User: The target is the ribonuclease VapC, with this sequence: MNFLLDTNVLSEAQRPTPSARALAWLDAIDEDRVFLSVASIAELRRGVALLDEGRRRSALAAWLANDLPARFGGRILPIDQAVAERWGDLMAESRKTGTALSAMDGFFAATALARELTLVTRNVKDFAPFGVALLNPWED

The starting binder is a nanobody, numbered sequentially along its chain: EVKLVESGGGLVQPGGSLRLSCAASGSKSSMITMGWYRQTPGKQRDLVADISSGGTTYYGDSVKGRFTISRDNTKNTVYLQMNSLKPEDTAVYYCYGKNYLLRIYWGQGTQVTVSS

Backbone model:
Amino acid sequence: MNFLLDTNVLSEAQRPTPSARALAWLDAIDEDRVFLSVASIAELRRGVALLDEGRRRSALAAWLANDLPARFGGRILPIDQAVAERWGDLMAESRKTGTALSAMDGFFAATALARELTLVTRNVKDFAPFGVALLNPWED
Amino acid sequence: EVKLVESGGGLVQPGGSLRLSCAASGSKSSMITMGWYRQTPGKQRDLVADISSGGTTYYGDSVKGRFTISRDNTKNTVYLQMNSLKPEDTAVYYCYGKNYLLRIYWGQGTQVTVSS
């Protein structure tokens, strides 16, 4: 089973009071089966850019630019044509059914569907209507 | 289960030396950063030194020039060579490690006491 993390799962350890259950899940999984989307890179980079200059900002910027790509390599998935086409299908489905799906969540869903990944997220209800395989590490 | 196991603390006279070590076990991946914090009673933990898996080091101002951090990536182990020790270096020294998902792991702490 291969996993795509949403951005909140990826950053859980940096929260003030992280979930012990979610952290235990992250400790137990095989990191070689974990995939990221460039959509997370975009969200994390924006978060870094919003921080005041200082040691924390510099450390997170270096982590994002160097450590994360070095560890994950080809497991940081692009928004290629297959993902983009699947995204278009999902956005149309969202509009036709009146079921809310943000553009960014649409990229996570589209990537999971196109690459046959289980999307790991706290927001299972947001994705459930779209046929995405889902796992919520905050809950059983 | 990730564990950080520290050793090398103890009592030493001013001007003396100690070498701390900390081994990480139970992780499938190497830590992106390993290092040491210290804590004196009634104060928060202060960063002493850390080192990236690629060898980049950082030292707190009060220890720069006296302490040397190093690591052995094949043993997933970090070392702190503490020279020219001063009474103000007396503290509990905590190993820490940070993985690629920024999860931080802490050791149990080892006491370093510098006293004549």

All structures here are modelled, so every effect on binding is a prediction rather than a measurement.

The first design changes the binder's tyrosine 58 to lysine. This CDR2 tyrosine rests against the target's Arg55. What happens?

Advisor: Predicted binding is about the same, so the starting design remains the reference, the best so far. Lys58 brings a positive charge near Arg55, and the binder's Asp50 loses its salt bridge to that arginine, while binder Arg103 gains contact with target Ala13. The Arg55 patch may contribute little.

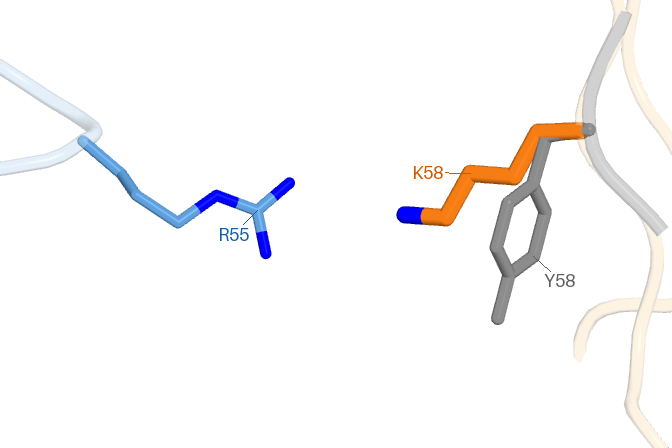
Tyrosine 58 to lysine by target Arg55, with the old binder laid onto the new pose, the old side chain gray, the new one orange and target residues blue. Here and below, any dashes link polar atoms that lie close in one sampled model; some don't hold up in repeat predictions, and the text doesn't count them.

User: What about leucine 102 to isoleucine? In CDR3, Leu102 touches the target's Gln14 and Trp63, and its backbone hydrogen-bonds to Gln14.

Advisor: This is a poorer predicted binder, with no reliable placement on the target. Isoleucine is as hydrophobic as leucine but branches closer to the backbone, which may fit this site badly.

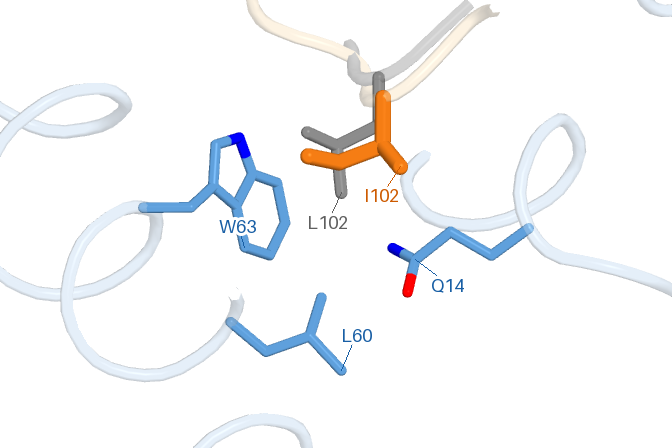
Leucine 102 to isoleucine, with target Gln14, Leu60 and Trp63.

User: And leucine 102 to phenylalanine, at the same spot by Gln14 and Trp63?

Advisor: The modelled interface deteriorates. Phe102 touches both residues and reaches target Leu60, but lacks the backbone hydrogen bond. Elsewhere, binder Ser30 gains a hydrogen bond to target Arg71, Ser29 loses one to target Glu31, and Tyr105 packs less against target Asp27. The rigid ring may be too bulky to sit as leucine does.

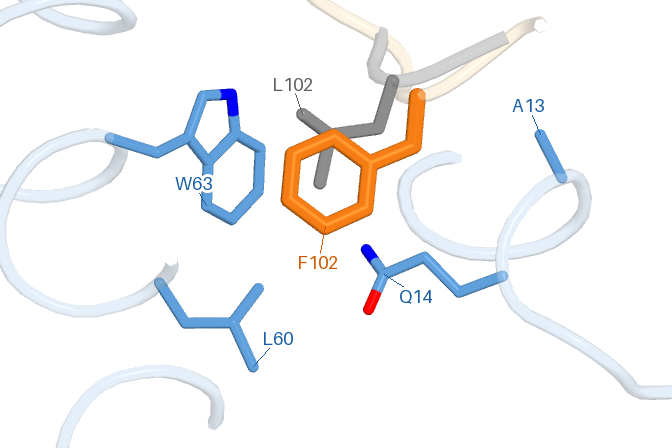
Leucine 102 to phenylalanine, with target Ala13, Gln14, Leu60 and Trp63.

User: Next is serine 52 to threonine, in CDR2, where the serine has no lasting contact with the target.

Advisor: Expected binding is essentially unchanged, and the reference stays. Thr52 makes no consistent contact either, so its extra methyl group probably has nothing to act on.

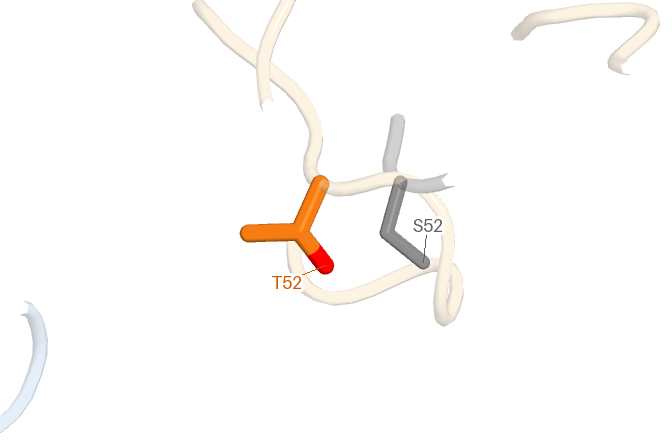
Serine 52 to threonine, with no target residue near enough to draw.

User: Suppose we combine leucine 102 to methionine with tyrosine 105 to phenylalanine. Leu102 meets the target's Gln14 and Trp63, while Tyr105, also in CDR3, lies against Asp27 and hydrogen-bonds to it.

Advisor: The modelled interface holds about level, and neither substitution is kept. Met102 touches Gln14, Leu60 and Trp63 without the backbone hydrogen bond, and Phe105, lacking a hydroxyl, lets go of Asp27. Binder Lys28 gains hydrogen bonds to the target backbone at Asp27 and Ile29. Flexible methionine may adapt to the leucine site, though gains and losses could be cancelling.

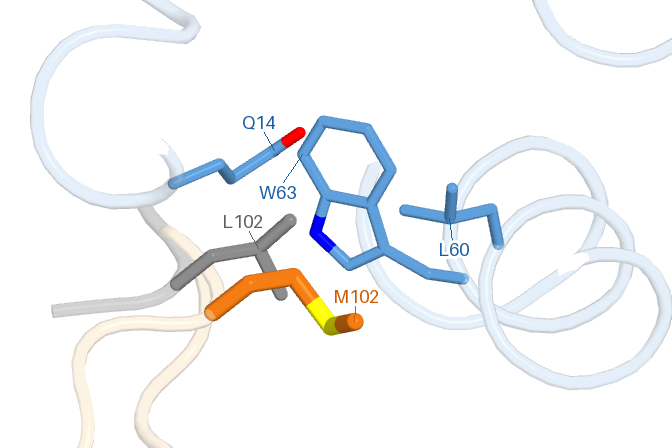
Leucine 102 to methionine, with target Gln14, Leu60 and Trp63.

User: How does lysine 28 to arginine fare? In the reference, this CDR1 lysine only grazes the target's Asp30.

Advisor: It is expected to bind about as well, so lysine stays. Arg28 hydrogen-bonds to the target backbone at Asp27 and Ile29 and forms a salt bridge with Glu31. Binder Tyr100 also gains a hydrogen bond to Glu31, while Ser29 loses its own. The new polar contacts may largely replace interactions with water, bringing little net gain.

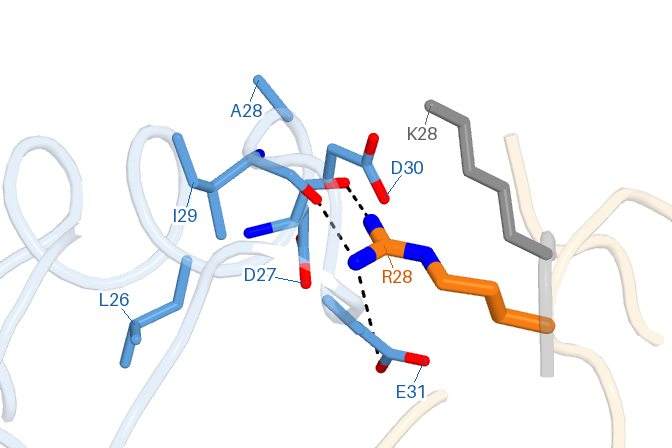
Lysine 28 to arginine, with the target stretch from Leu26 to Glu31.

User: Now take tyrosine 100 to histidine. This CDR3 tyrosine leans on the target's Arg71, and its backbone hydrogen-bonds to Trp63.

Advisor: The design is a better predicted binder and becomes the reference. His100 keeps both contacts, hydrogen-bonds to target Glu31, and touches Glu31 and Phe72. Binder Lys28 now bonds to the target backbone at Leu26 and Asp27, while Ser29 loses its bond to Glu31. A smaller polar ring may sit more comfortably between Glu31 and Arg71.

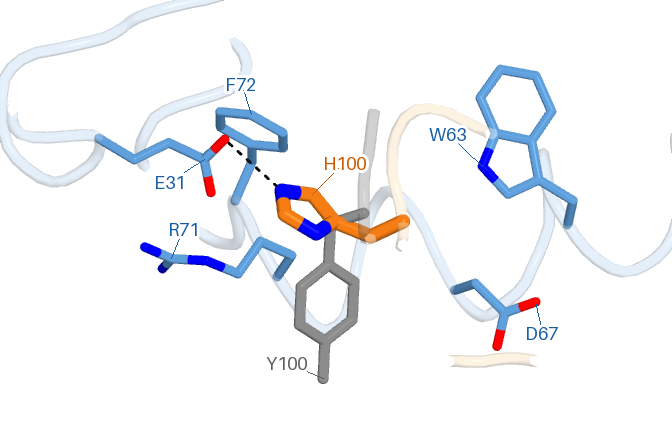
Tyrosine 100 to histidine, with target Glu31, Trp63, Asp67, Arg71 and Phe72.

User: With His100 in place, what does isoleucine 32 to histidine do? Ile32, in CDR1, rests on the target's Asp67.

Advisor: Binding is expected to be much weaker, and the complex has no dependable arrangement. Histidine could in principle pair with an aspartate, but its flat, polar ring may not fit where the compact isoleucine sits.

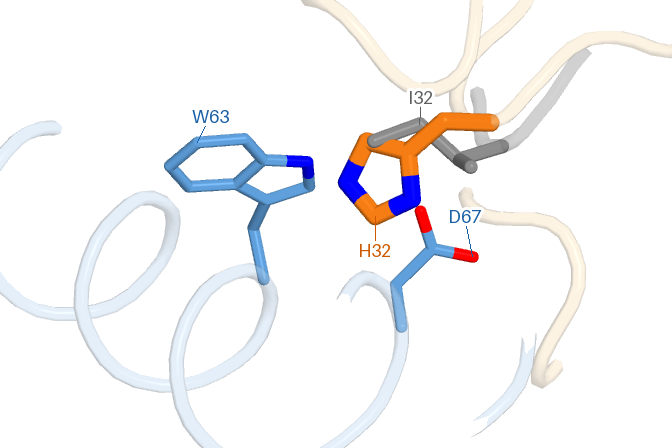
Isoleucine 32 to histidine, with target Trp63 and Asp67.

User: Consider arginine 103 to asparagine. In CDR3, Arg103 forms a salt bridge with the target's Asp27, lies along Leu23 and hydrogen-bonds to its backbone.

Advisor: The modelled interface deteriorates sharply. Asn103 only brushes target Ala13, Leu23, Leu26 and Asp27. Being short and neutral, it probably supplies neither the reach to cover Leu23 nor the charge that suits Asp27.

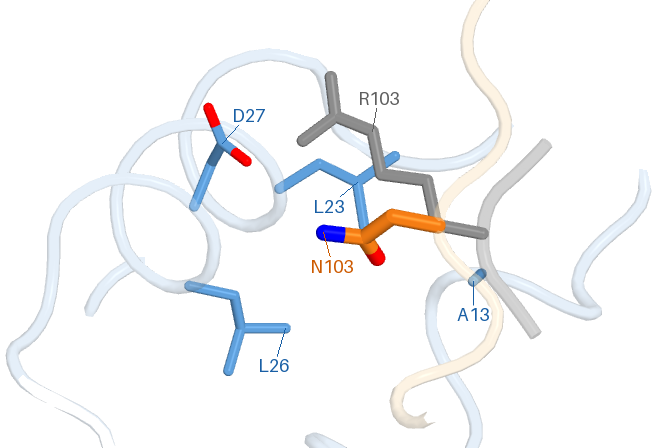
Arginine 103 to asparagine, with target Ala13, Leu23, Leu26 and Asp27.

User: What follows from leucine 102 to threonine? The leucine still touches the target's Gln14 and Trp63.

Advisor: A far poorer predicted binder results, and its position on the target is uncertain. Threonine branches near the backbone like isoleucine and is also shorter and more polar, so it likely covers Trp63 poorly.

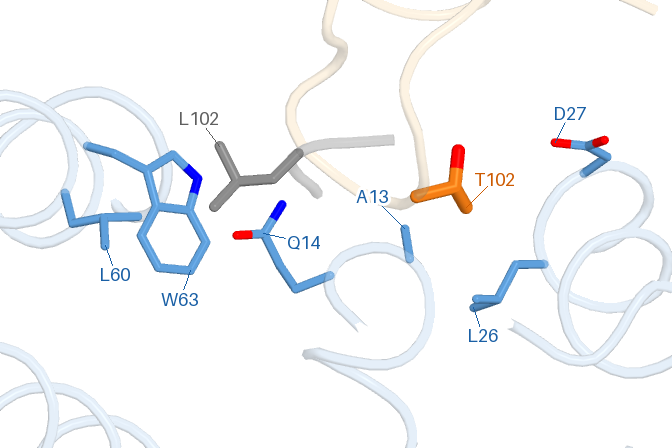
Leucine 102 to threonine, laid onto the earlier design's pose, with target residues including Gln14, Leu60 and Trp63.

User: Another design pairs histidine 100 to tyrosine with isoleucine 104 to glutamate. His100 contacts the target's Glu31, Trp63, Arg71 and Phe72, whereas Ile104 in CDR3 has no regular target partner.

Advisor: Together they give a weaker expected binder. Tyr100 makes the same contacts as histidine and Glu104 makes no steady ones, but binder Leu101 loses touch with target Phe72. The result agrees with the earlier preference for histidine, although the contacts explain little and the added negative charge may share responsibility.

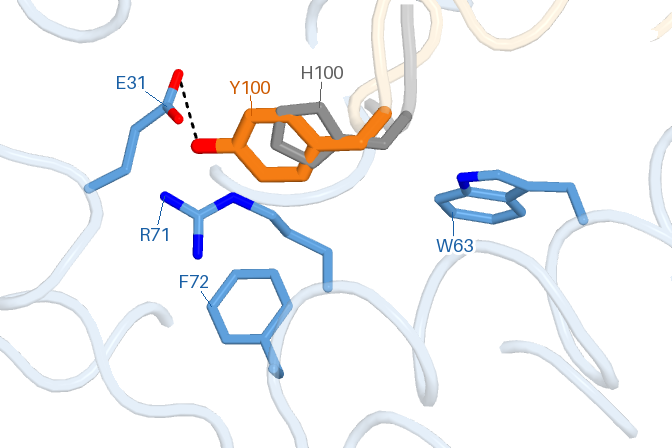
Histidine 100 to tyrosine, with target Glu31, Trp63, Arg71 and Phe72.

User: What about lysine 28 to arginine on the current reference? Here Lys28 touches the target's Asp27 and hydrogen-bonds to the backbone of Leu26, Asp27 and Ile29.

Advisor: Predicted binding again stays about level, and lysine is retained. Arg28 keeps the backbone bonds and adds a salt bridge to target Glu31, but also approaches the positive Arg71. Attraction and repulsion may offset each other.

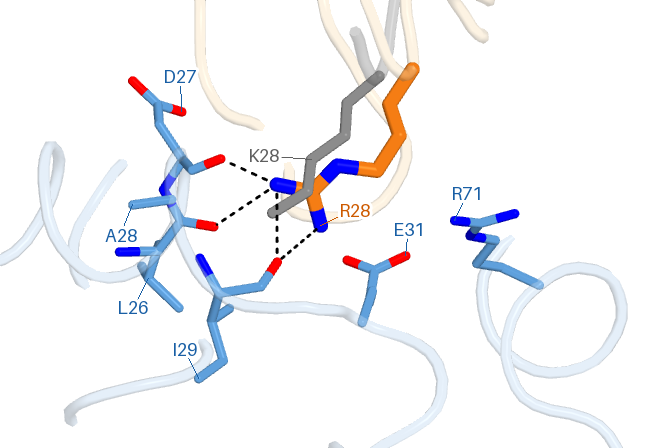
Lysine 28 to arginine, with target residues including Leu26, Asp27, Ile29, Glu31 and Arg71.

User: And isoleucine 32 to leucine, where the isoleucine meets the target's Asp67?

Advisor: This design is expected to be a much weaker binder. Leu32 still touches Asp67, but binder Lys28 stops resting against target Asp27, and Arg103 loses its hydrogen bond to the Leu23 backbone. The altered branching may shift the loops in this background, though these contact changes hardly account for so large a drop.

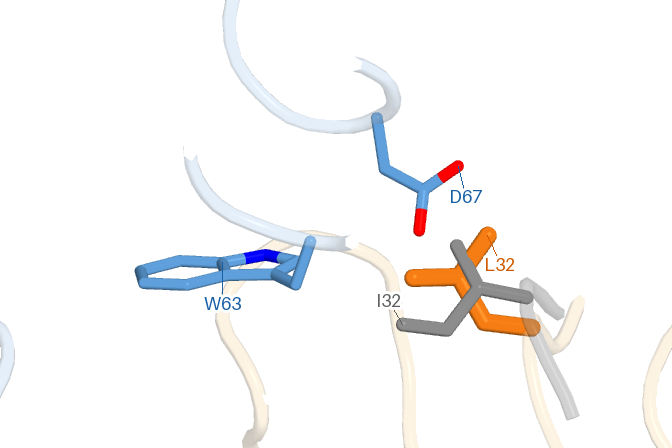
Isoleucine 32 to leucine, with target Trp63 and Asp67.

User: Next comes leucine 101 to phenylalanine. This CDR3 leucine touches the target's Phe72.

Advisor: The modelled interface improves, making this the reference. Phe101 keeps Phe72 and also reaches target Leu5, Leu10, Leu26 and Glu31, while binder Lys28 gains a salt bridge to Glu31. The larger ring appears to fill a mostly hydrophobic pocket that leucine only partly occupies.

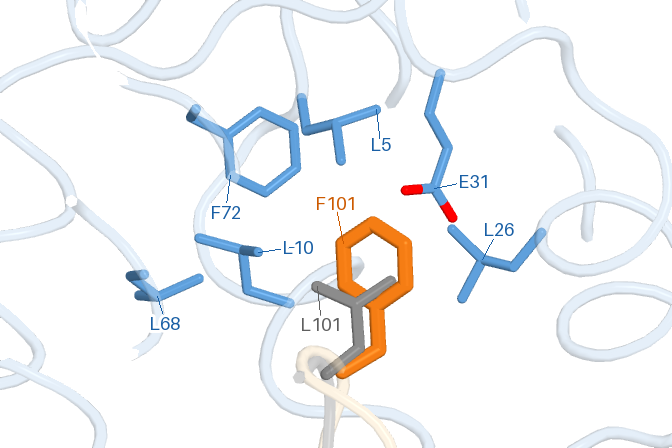
Leucine 101 to phenylalanine, with target Leu5, Leu10, Leu26, Glu31, Leu68 and Phe72.

User: Keeping His100 and Phe101, what if we change isoleucine 32 to lysine and arginine 103 to isoleucine? Ile32 contacts the target's Asp67, and Arg103 holds Leu23 and Asp27.

Advisor: That is a much poorer predicted binder, without a trustworthy pose. Removing the salt bridge to Asp27 is a plausible cause, given the asparagine result. Position 32 is also sensitive, however, so the two effects cannot be separated.

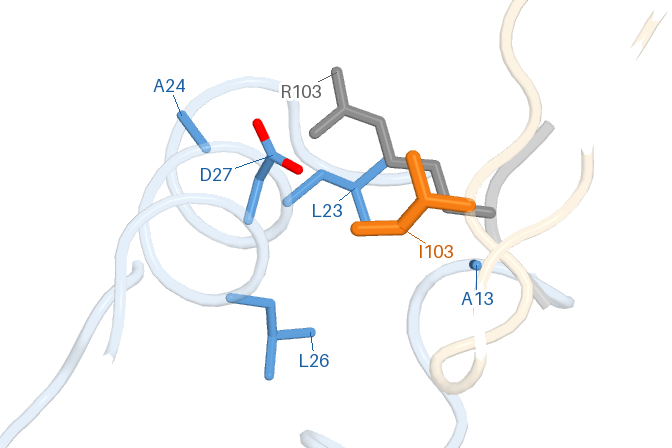
Arginine 103 to isoleucine, with target Ala13, Leu23, Ala24, Leu26 and Asp27.

User: How about lysine 28 to tryptophan with leucine 102 to glycine? Lys28 bonds to the target backbone at Leu26, Asp27 and Ile29 and pairs with Glu31. Leu102 contacts Gln14 and Trp63.

Advisor: Expected binding falls steeply, and no convincing binding mode emerges. Tryptophan puts a bulky neutral ring by an acidic patch, while glycine removes the side chain that covers Trp63. Either or both could be responsible.

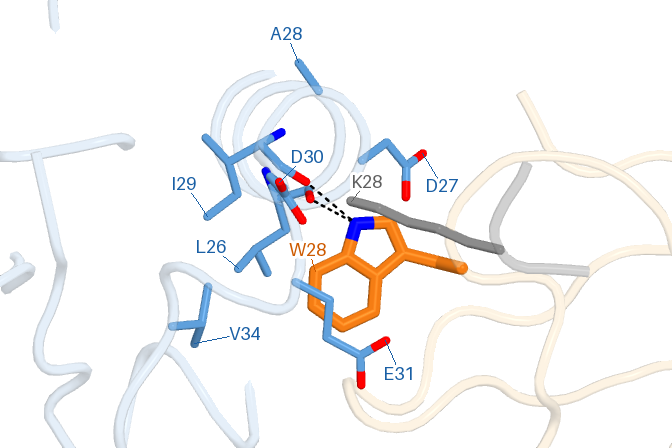
Lysine 28 to tryptophan, with the target stretch from Leu26 to Glu31 and Val34.

User: Take serine 29 to asparagine together with isoleucine 32 to leucine, both in CDR1. Ser29 now has no stable target contact, and Ile32 still touches the target's Asp67.

Advisor: The pair is expected to be a stronger binder and becomes the reference. Asn29 hydrogen-bonds to the target backbone at Asp27, Ile29 and Glu31, and Leu32 keeps Asp67. Binder Val2, Ser27 and Tyr105 gain contacts with target Asp27, while Lys28 gives up its hold on Leu26 and Asp27.

The longer amide may let CDR1 settle differently and accommodate leucine, which fared badly alone. But Asn29 is never tested separately, and Phe101 has arrived since that design, so neither substitution can take sole credit.

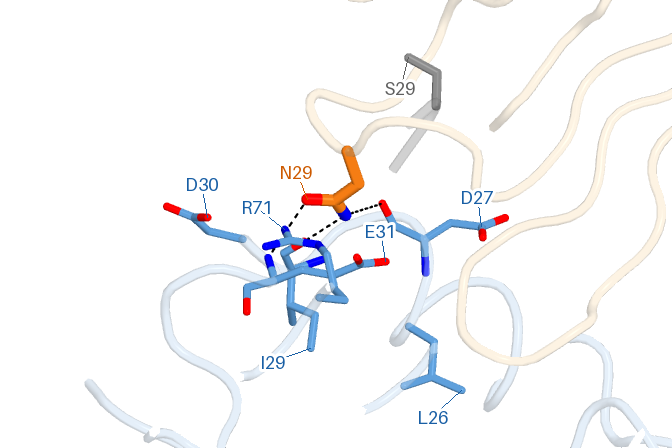
Serine 29 to asparagine, with the old binder laid onto the new pose and target Leu26, Asp27, Ile29, Asp30, Glu31 and Arg71.

User: What does phenylalanine 101 to isoleucine do to this reference? The ring contacts the target's Leu5, Leu10, Leu26, Glu31 and Phe72.

Advisor: The modelled interface deteriorates greatly, leaving the binder's placement in doubt. Isoleucine is hydrophobic but shorter and branched near the backbone, so it probably cannot fill the pocket.

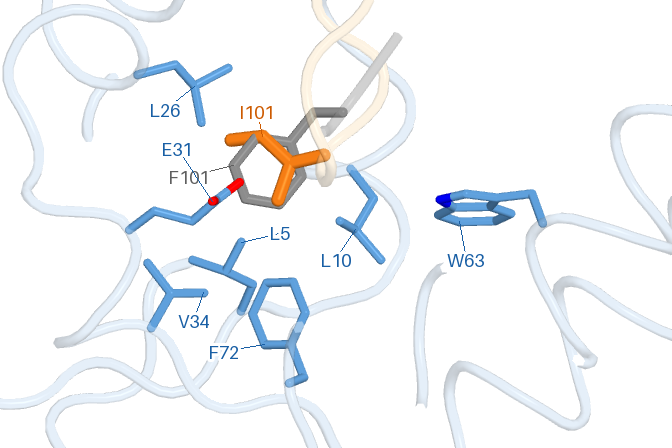
Phenylalanine 101 to isoleucine, with target residues including Leu5, Leu10, Leu26, Glu31 and Phe72.

User: Which design is best overall?

Advisor: The one carrying Asn29, Leu32, His100 and Phe101 is a far better predicted binder than the start, with a confidently modelled interface.

Its sequence is: EVKLVESGGGLVQPGGSLRLSCAASGSKNSMLTMGWYRQTPGKQRDLVADISSGGTTYYGDSVKGRFTISRDNTKNTVYLQMNSLKPEDTAVYYCYGKNHFLRIYWGQGTQVTVSS

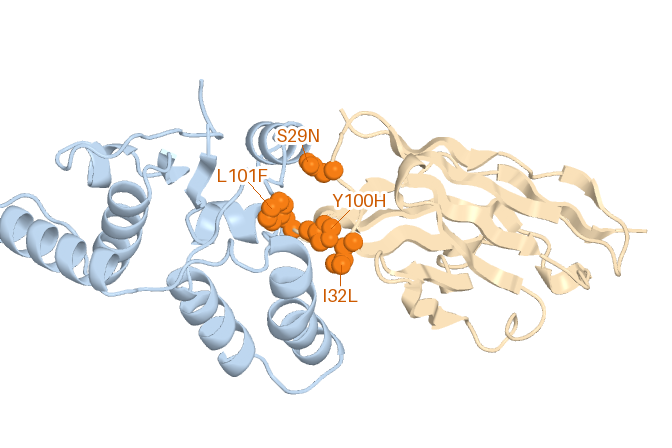
The final complex, with the target pale blue, the binder pale orange and side chains that differ from the start as orange spheres.

User: What does this target want from a binder?

Advisor: The predictions favor an interface carried by CDR3 positions 100 to 103. Histidine is preferred to tyrosine at 100, beside the target's Trp63 and Arg71. Position 101 favors an aromatic ring in the pocket lined by Leu5, Leu10, Leu26 and Phe72. Leucine suits 102, against Gln14 and Trp63, with methionine possibly tolerated. Position 103 favors long, positive arginine, spanning Leu23 and pairing with Asp27.

CDR1 supports this with hydrogen bonds to the target backbone from Asp27 to Glu31. The predictions favor Asn29 there in combination with Leu32, whose aliphatic side chain rests on Asp67. Lysine and arginine perform alike at 28, and the CDR2 substitutions make little difference.

They argue against isoleucine at 101, against isoleucine, threonine or phenylalanine at 102, and against a short neutral residue at 103. At 32, they disfavor histidine and caution against introducing leucine without the accompanying changes.